# Minibinder mutations against a Planctomycetota Nudix hydrolase domain protein

Target sequence: MNAYKDPAGFGELGLRHEVNVFVFRVADDGIEYLLLQPNPQHDGVWRPVVHPVHLNEDLDHAALRGVREETGISRPFDLIRAEAAPLQEVGDLQLVGWPFAFQVRNPQCAIQDDGQFADIVWQRFDDALQIVTNELHRQNLLQLHLKLVA

Starting binder sequence: MRRLERLLDAAERAAREGASPKALEREKLRFAAKFYEEYLRLKARGEISSPSELPRVFPGFPVLKPFAEIVEALERDPRLRERFERLVEEFV

Modelled complex:
Amino acid sequence: MNAYKDPAGFGELGLRHEVNVFVFRVADDGIEYLLLQPNPQHDGVWRPVVHPVHLNEDLDHAALRGVREETGISRPFDLIRAEAAPLQEVGDLQLVGWPFAFQVRNPQCAIQDDGQFADIVWQRFDDALQIVTNELHRQNLLQLHLKLVA
Amino acid sequence: MRRLERLLDAAERAAREGASPKALEREKLRFAAKFYEEYLRLKARGEISSPSELPRVFPGFPVLKPFAEIVEALERDPRLRERFERLVEEFV
């Protein structure tokens, strides 16, 4: 009788792409990751740099744009992409988080967030993994850290 | 296995010069030590019997292959393990 197609377009979850960029520095005591806490009127959840990927935008370009917009840092010493991009369902949407590690050129660099964040910290891997609670972000942090220390 | 030997060689060079390994080298030693300890804990609990089973625990993470190789090397080569443990104790 009826072929079941969703009248709103196929019954598919929409697919969104974002970059998850773990800005890091190599300090005397090891690798430290930059974590950002949005102002409390949003969600206040600690995260890496997270930015949507625009239509037809190169992933590297999105990663660099995201870091510049959230930290004021334009040029990395190294930009590293992990091999897997995990997918997460968020409501009716699917979200792909493209993982990047962005090494700062100066470990003492200033972060210029223009008031976007309630707090900004540098954290060692174990502490960073505890403070970041979003599972997609946690998977990407783990994957990138393992790549850096392999 | 060559990654681990290069790391240990670098750490031994630093020790001979009265210095510490570079920060990234220390981070690599620290993580390898933590990974090996976790493997031994899982093995002691009967949850894993060999390093070849590690991909089963983490199937979506091909980045773990080098660490499984490190654990296998440490398990099979007492001399390498002794070097590793000594350098971890000294620098980590």

The target is a Nudix hydrolase domain-containing protein from a Planctomycetota bacterium, and the binder is a 92-residue minibinder. The site centers on the target's C-terminal helix, which exposes Leu142, His145, Leu146 and Val149 and is followed by the last residue, Ala150. Beside it lie a strand-and-loop segment from Val26 to Ile31, including the acidic Asp28 and Asp29, and the charged residues Arg124 and Asp126. The binder meets this surface mainly with its second and fourth helices.

All structures and binding outcomes here come from computational prediction, and none has been measured. Each variant is compared with the parent sequence, the best design up to that point.

## F67I

Under F67I, the predicted affinity of the binder drops sharply. In the starting design, Phe67 in the binder's fourth helix rests against target Leu146, Val149 and Ala150. With isoleucine, the binder cannot be placed reliably, so there are no new contacts to inspect. Isoleucine is also hydrophobic, but it is shorter and branched near the backbone, and probably cannot cover this patch as a flat ring does.

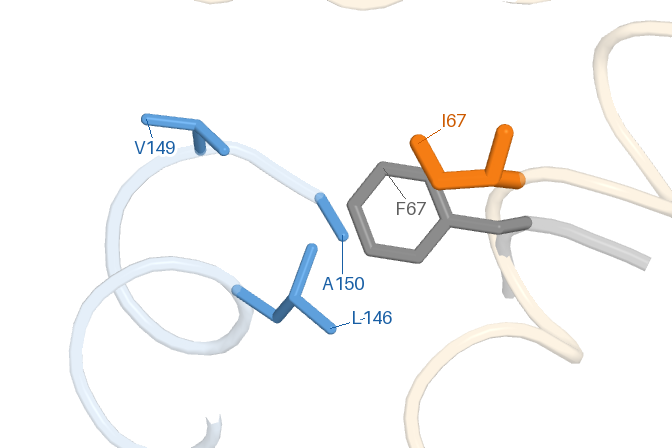
F67I beside target Leu146, Val149 and Ala150, with the old side chain in gray, the new one in orange and target residues in blue. Each close-up shows one of several predicted models, with close polar atoms joined by dashes; the description keeps to bonds found in a majority of the models.

## V63T

For the V63T variant, modelled binding is roughly level with the parent sequence. Val63, in the binder's fourth helix, touches target Leu146 and Lys147, while threonine keeps only Leu146. The two side chains have nearly the same shape, with a hydroxyl replacing a methyl, which may explain the tolerance. Valine stays.

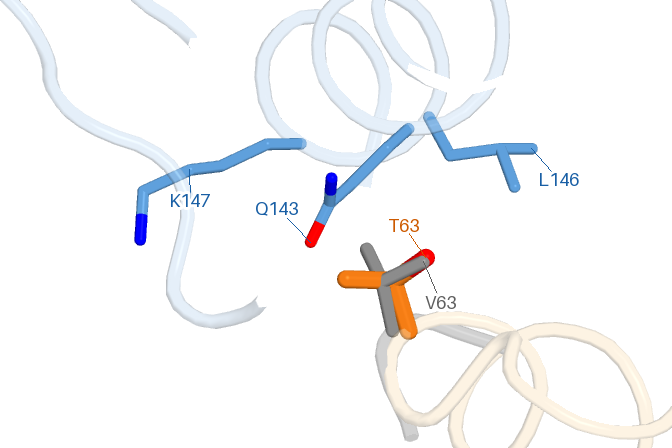
V63T near target Gln143, Leu146 and Lys147.

## K28Y and R30K

The predicted grip of the K28Y/R30K variant on the target loosens greatly. Both positions are in the binder's second helix. In the parent, Lys28 lies against target Val149 and hydrogen-bonds to the backbone of Ala150, while Arg30 sits near the like-charged target Arg124. The variant has no dependable docked structure. Tyrosine removes a flexible, positive side chain from beside the target's chain end, and lysine keeps the charge at position 30, but this variant cannot separate their effects.

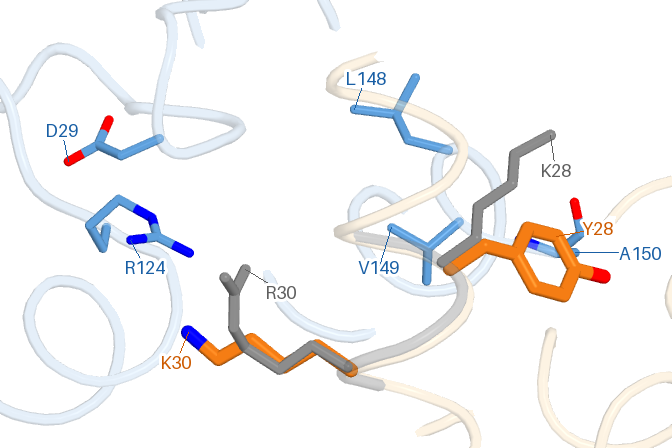
K28Y and R30K laid onto the parent's pose, with target Asp29, Arg124, Leu148, Val149 and Ala150.

## E27R

The computed effect of E27R is strongly unfavorable for binding. Glu27, in the binder's second helix, lies against target Ile31 and His145 and forms a salt bridge with Arg124. No trustworthy complex emerges with arginine. Reversing the charge would put a bulky positive group near target Arg124, where binder Arg30 already sits, so repulsion may contribute.

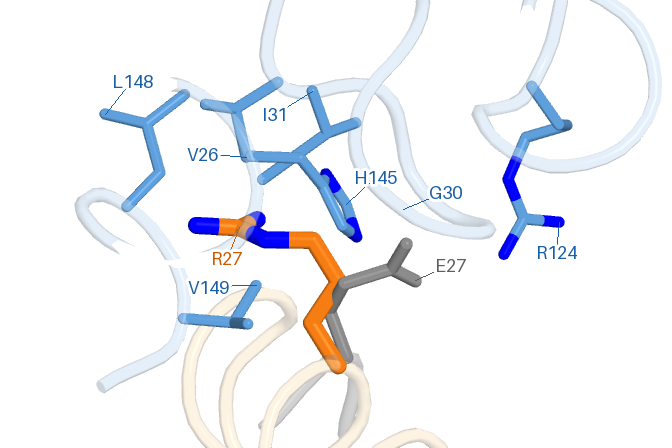
E27R laid onto the parent's pose, among target Val26, Gly30, Ile31, Arg124, His145, Leu148 and Val149.

## A23G

The prediction is that A23G boosts binding substantially. Ala23, near the start of the binder's second helix, touches target Asp28. Glycine instead makes backbone-to-backbone hydrogen bonds with target Ala27 and Asp28. Its neighbors adjust too: binder Lys22 settles against Asp28, and binder Arg26 trades a hydrogen bond to the Asp28 backbone for packing and a salt bridge with Asp29.

In this pose, removing the methyl group plausibly lets the two main chains come close enough to pair. The A23G variant becomes the parent sequence.

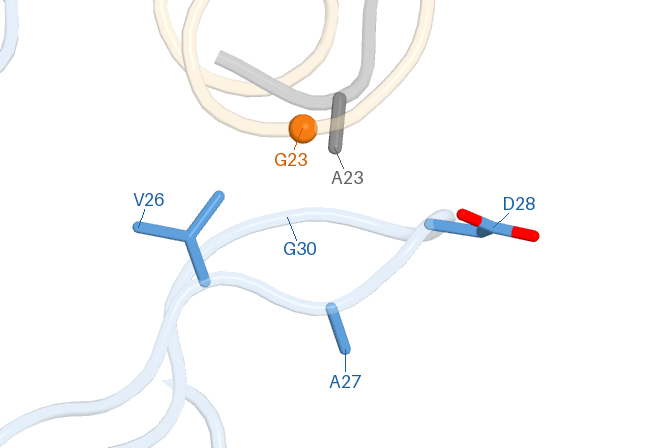
A23G beside target Val26, Ala27, Asp28 and Gly30.

## F67I revisited

Under F67I, now made in the new parent, predicted affinity falls. This time the complex can be modelled, and binder Ile67 reaches only target Ala150, giving up the contacts that phenylalanine makes with Leu146 and Val149. That supports the idea that the ring is needed to span the end of the target helix.

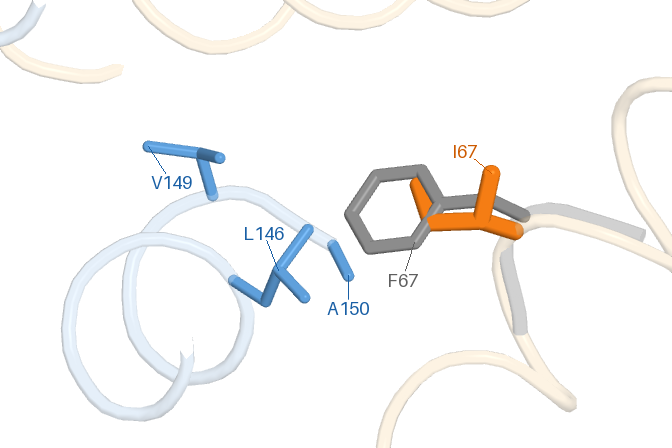
F67I next to target Leu146, Val149 and Ala150.

## L24Y and R26K

For the L24Y/R26K variant, the computed result is a loss of binding relative to the parent sequence. In the binder's second helix, Leu24 touches target Ile31, and tyrosine extends this to Val26 and Leu148. Binder Lys26 preserves arginine's packing and salt bridge with target Asp29.

Nearby, however, binder Gly23 loses its backbone bonds to target Ala27 and Asp28, and binder Lys22 leaves Asp28. The added packing apparently does not make up for this, though neither mutation can be singled out as the cause.

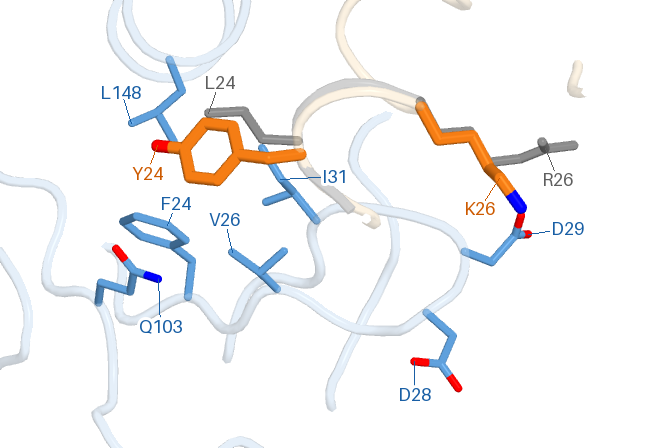
L24Y and R26K with target Phe24, Val26, Asp28, Asp29, Ile31, Gln103 and Leu148.

## R3A and F67Y

The modelled hold of the R3A/F67Y variant on the target weakens severely. Arg3, in the binder's first helix, only grazes target Ala150, and alanine makes no lasting contact. Binder Tyr67 touches target Val149 and hydrogen-bonds to its backbone, but loses phenylalanine's contacts with Leu146 and Ala150. The contacts of binder Lys22 and Gly23 with the target's Ala27–Asp28 segment also disappear.

Satisfying the new hydroxyl may draw the ring off its hydrophobic patch, but a contribution from R3A cannot be excluded.

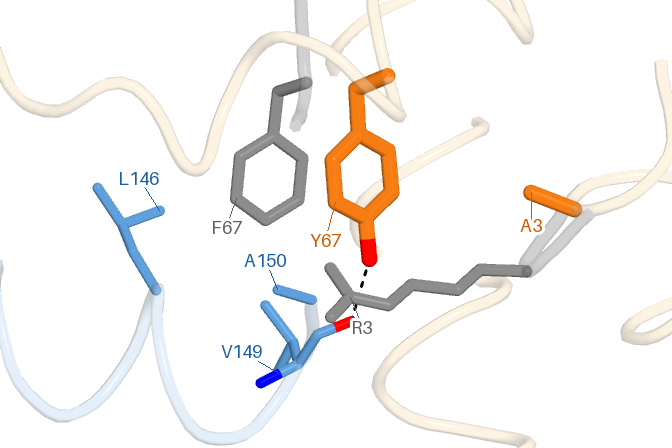
R3A and F67Y with target Leu146, Val149 and Ala150.

## R26E

R26E is predicted to be highly unfavorable for binding. Binder Arg26 pairs with target Asp29, whereas glutamate merely brushes Asp28. The backbone bonds from binder Gly23 are lost, and binder Lys22 moves from target Asp28 to a salt bridge with Asp78. A negative side chain facing neighboring aspartates probably pushes this end of the helix away from the target loop.

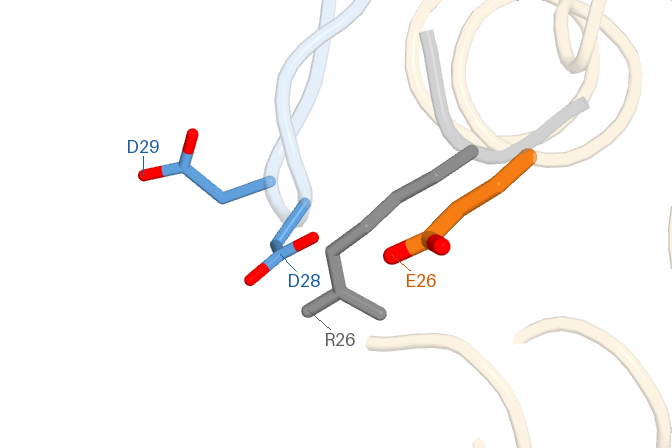
R26E beside target Asp28 and Asp29.

## L24Q

By the computed estimate, L24Q diminishes binding greatly. Binder Leu24 makes a hydrophobic contact with target Ile31, and the glutamine variant finds no reliable position on the target. Glutamine is similar in size but ends in a polar amide, which is likely a poor match for this nonpolar surface.

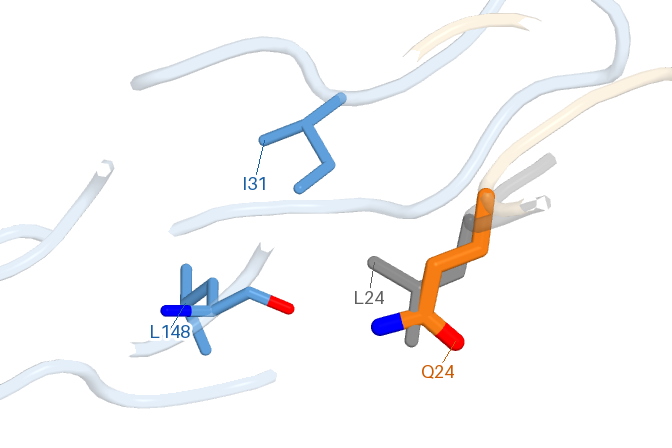
L24Q laid onto the parent's pose, near target Ile31 and Leu148.

## R26N

Under R26N, predicted affinity hardly moves. Binder Asn26 replaces the salt bridge to target Asp29 with a hydrogen bond to that residue's backbone. Binder Glu27 regains its salt bridge with target Arg124. In exchange, binder Lys22 leaves target Asp28, and the hydrogen bonds from binder Gly23 to Ala27 and from binder Arg30 to Asp29 are lost.

Together with R26E, this suggests that position 26 can do without a positive charge but does not tolerate a negative one. The parent keeps its arginine.

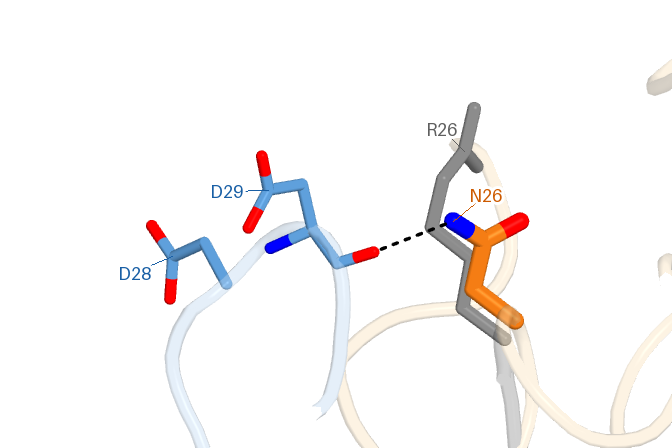
R26N beside target Asp28 and Asp29.

## F31I and F67V

For the F31I/F67V variant, modelled binding falls far below that of the parent sequence. Phe31, in the binder's second helix, covers target His145, Leu146 and Val149, while binder Phe67 covers Leu146, Val149 and Ala150. With both rings replaced by smaller, branched side chains, the binder's placement is uncertain. Much of the hydrophobic cover over the target helix is presumably gone, although the share due to each mutation is unknown.

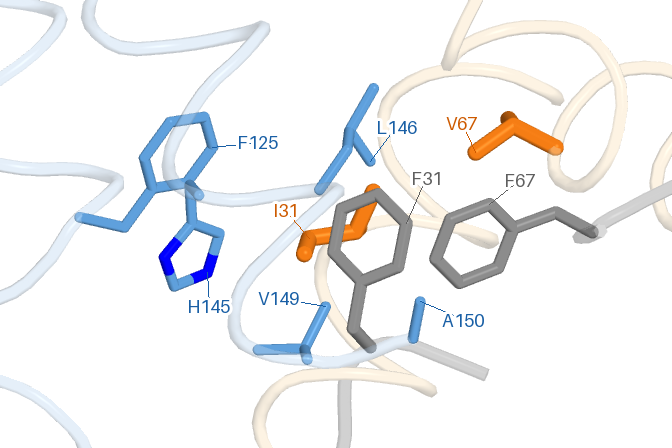
F31I and F67V with target Phe125, His145, Leu146, Val149 and Ala150.

## E27N

The expected grip of the E27N variant on the target slackens dramatically. In the current parent, binder Glu27 hydrogen-bonds to the backbone of target Ile31 and lies against Ile31, His145 and Val149. Asparagine yields no convincing complex. Since a shorter neutral residue and a longer positive one both fare badly, the position seems to need glutamate's reach, its negative charge, or both.

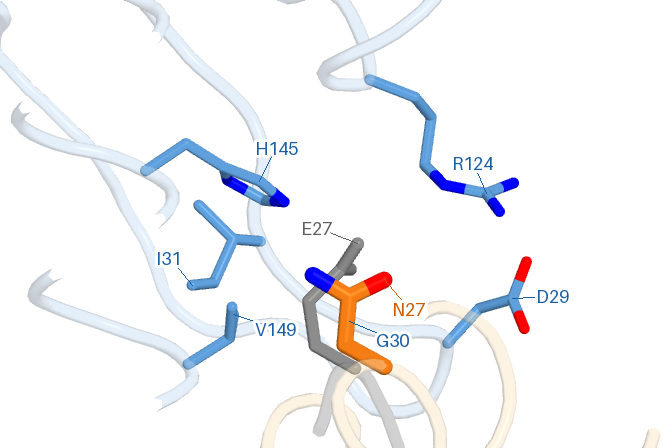
E27N laid onto the parent's pose, among target Asp29, Gly30, Ile31, Arg124, His145 and Val149.

## K28F

The modelled effect of K28F is unfavorable for binding. Binder Lys28 rests on target Val149, which phenylalanine only skims, and binder Phe31 loses contact with target His145 and Val149. Binder Arg3 gains hydrogen bonds to the backbone of target Val149 and Ala150, and binder Leu24 reaches Val26, but these do not compensate. A rigid ring may fit the tip of the target helix less well than a flexible lysine and disturb the packing next to it.

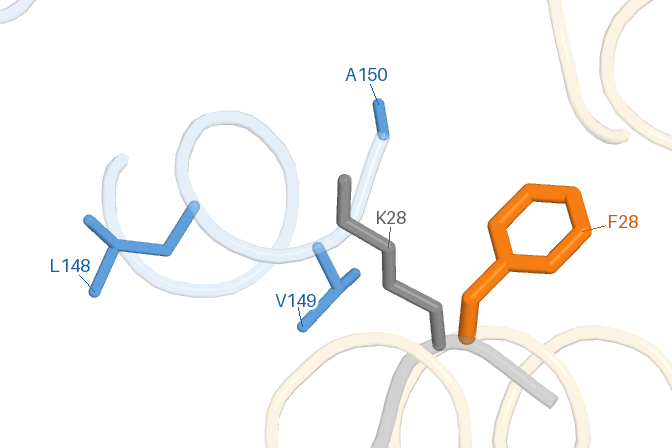
K28F near target Leu148, Val149 and Ala150.

## K28Y

The prediction for K28Y alone is a steep decline in binding. Tyrosine replaces the binder lysine that leans on target Val149, and no well-defined complex results. This mutation could therefore account for the earlier K28Y/R30K outcome, although the parent differs. Both aromatic replacements point to a preference for a slender, positive side chain near the target's C-terminus.

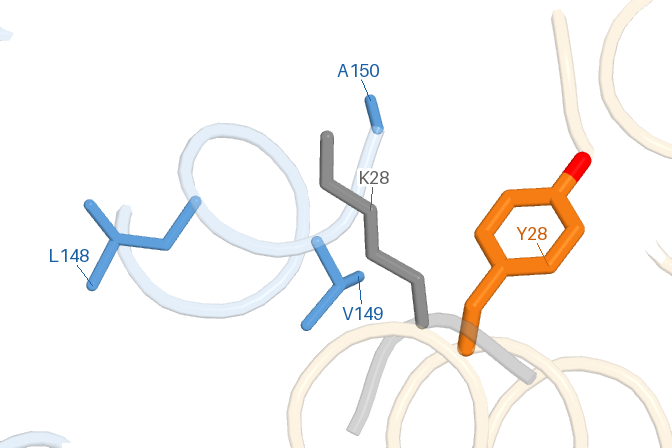
K28Y with target Leu148, Val149 and Ala150.

## K22N and G23W

Under K22N and G23W together, predicted affinity rises. Lys22, in the binder loop before the second helix, touches target Asp28, while asparagine has no persistent partner. Binder Trp23 gives up glycine's backbone pairing and lies across target Asp29, Gly30 and Ile31.

The binder shifts on the target. Its Leu24 now meets target Val149, its Arg30 forms a salt bridge with Asp126, and its Phe31 reaches Phe125. Binder Arg26 lets go of target Asp29, and binder Glu27 loses its bond to the Ile31 backbone.

The broad indole seems to offer a different way of engaging the target loop, through surface packing, but its effect is not isolated from that of K22N. Both mutations enter the parent sequence.

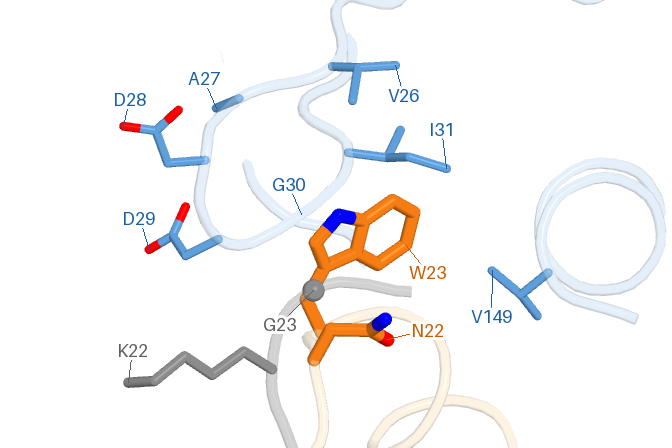
K22N and G23W, with the earlier binder laid onto the new pose, beside target Val26, Ala27, Asp28, Asp29, Gly30, Ile31 and Val149.

## L64W

For the L64W variant, the computed result is a gain in binding over the parent sequence. Leu64, in the binder's fourth helix, by now makes only marginal contact with target Leu146, and tryptophan sits against it more fully. Binder Val63 moves from target Leu146 to Leu142, binder Glu27 gains packing with His145, and binder Lys65 forms a salt bridge with Glu83. Binder Phe35 and Phe61 lose contact with target Leu146 and Gln143, respectively.

The indole may fill space that leucine leaves open in the shifted pose. L64W is carried forward.

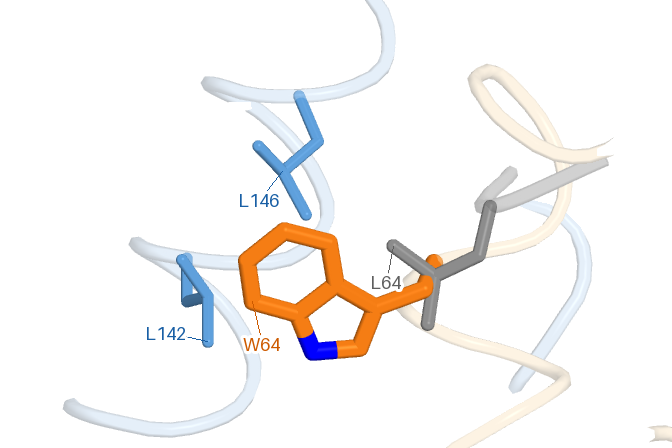
L64W beside target Leu142 and Leu146.

## W64F

The predicted grip of the W64F variant on the target loosens greatly. Binder Phe64 touches target Leu142 as well as Leu146. Binder Phe35 returns to Leu146, and binder Phe61 reaches target Ala84 and Gln139. However, binder Val63 leaves Leu142, and binder Lys28 loses its hydrogen bonds to the backbone of target Val149 and Ala150.

The local contacts do not explain so large a loss. Tryptophan's particular size and shape may hold the binder where Lys28 can reach the target's chain end. Trp64 stays.

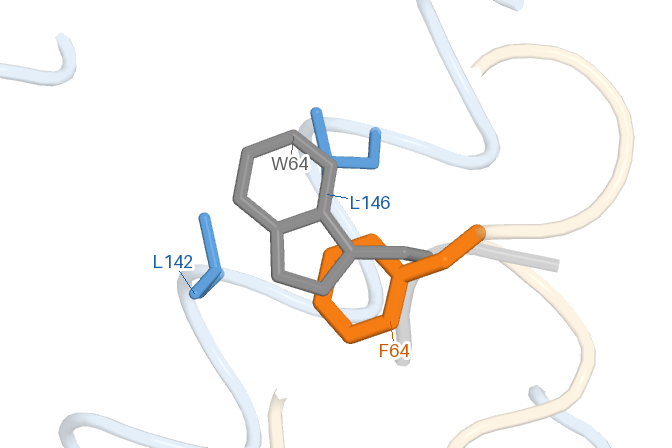
W64F beside target Leu142 and Leu146.

## The resulting design

The best design overall carries K22N, A23W (by way of glycine) and L64W. It is predicted to bind far better than the starting design, and its interface is modelled with confidence.

Final binder sequence: MRRLERLLDAAERAAREGASPNWLEREKLRFAAKFYEEYLRLKARGEISSPSELPRVFPGFPVWKPFAEIVEALERDPRLRERFERLVEEFV

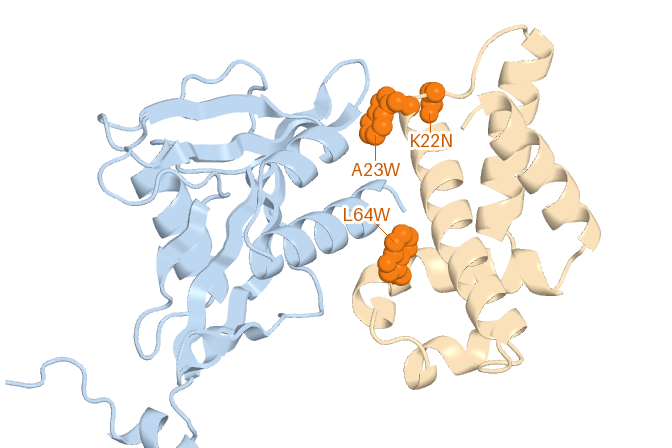
The whole final complex, with the target in pale blue, the binder in pale orange and side chains that differ from the start as orange spheres.

## What the target wants from a binder

The predictions favor broad hydrophobic cover of the target's C-terminal helix. Binder Phe31, Trp64 and Phe67 converge on target Leu146, with Phe31 also reaching Phe125 and His145, and Phe67 reaching Val149 and Ala150. Tryptophan is preferred to both leucine and phenylalanine at position 64. Binder Leu24, which ends up against target Val149, is best kept nonpolar.

Around this core, the predictions favor glutamate at binder position 27, which finally hydrogen-bonds to target His145, and lysine at position 28, which bonds to the backbone of Val149 and Ala150. Salt bridges from binder Arg30 to target Asp126 and from binder Lys65 to Glu83 line the edges, though neither is tested alone. The target loop around Asp28 accepts either close backbone pairing with binder Gly23 or, better, packing by Trp23 in a shifted pose alongside Asn22. In the parents where they are tried, threonine at binder position 63 and asparagine at 26 are tolerated.

The predictions disfavor a smaller branched residue at binder position 67, aromatic rings at 28, arginine or asparagine at 27, glutamine at 24, and a negative charge at 26 facing the target's aspartates. They also caution against judging a mutation by its own new contacts, since several variants add packing locally yet lose hydrogen bonds elsewhere and are expected to bind less well.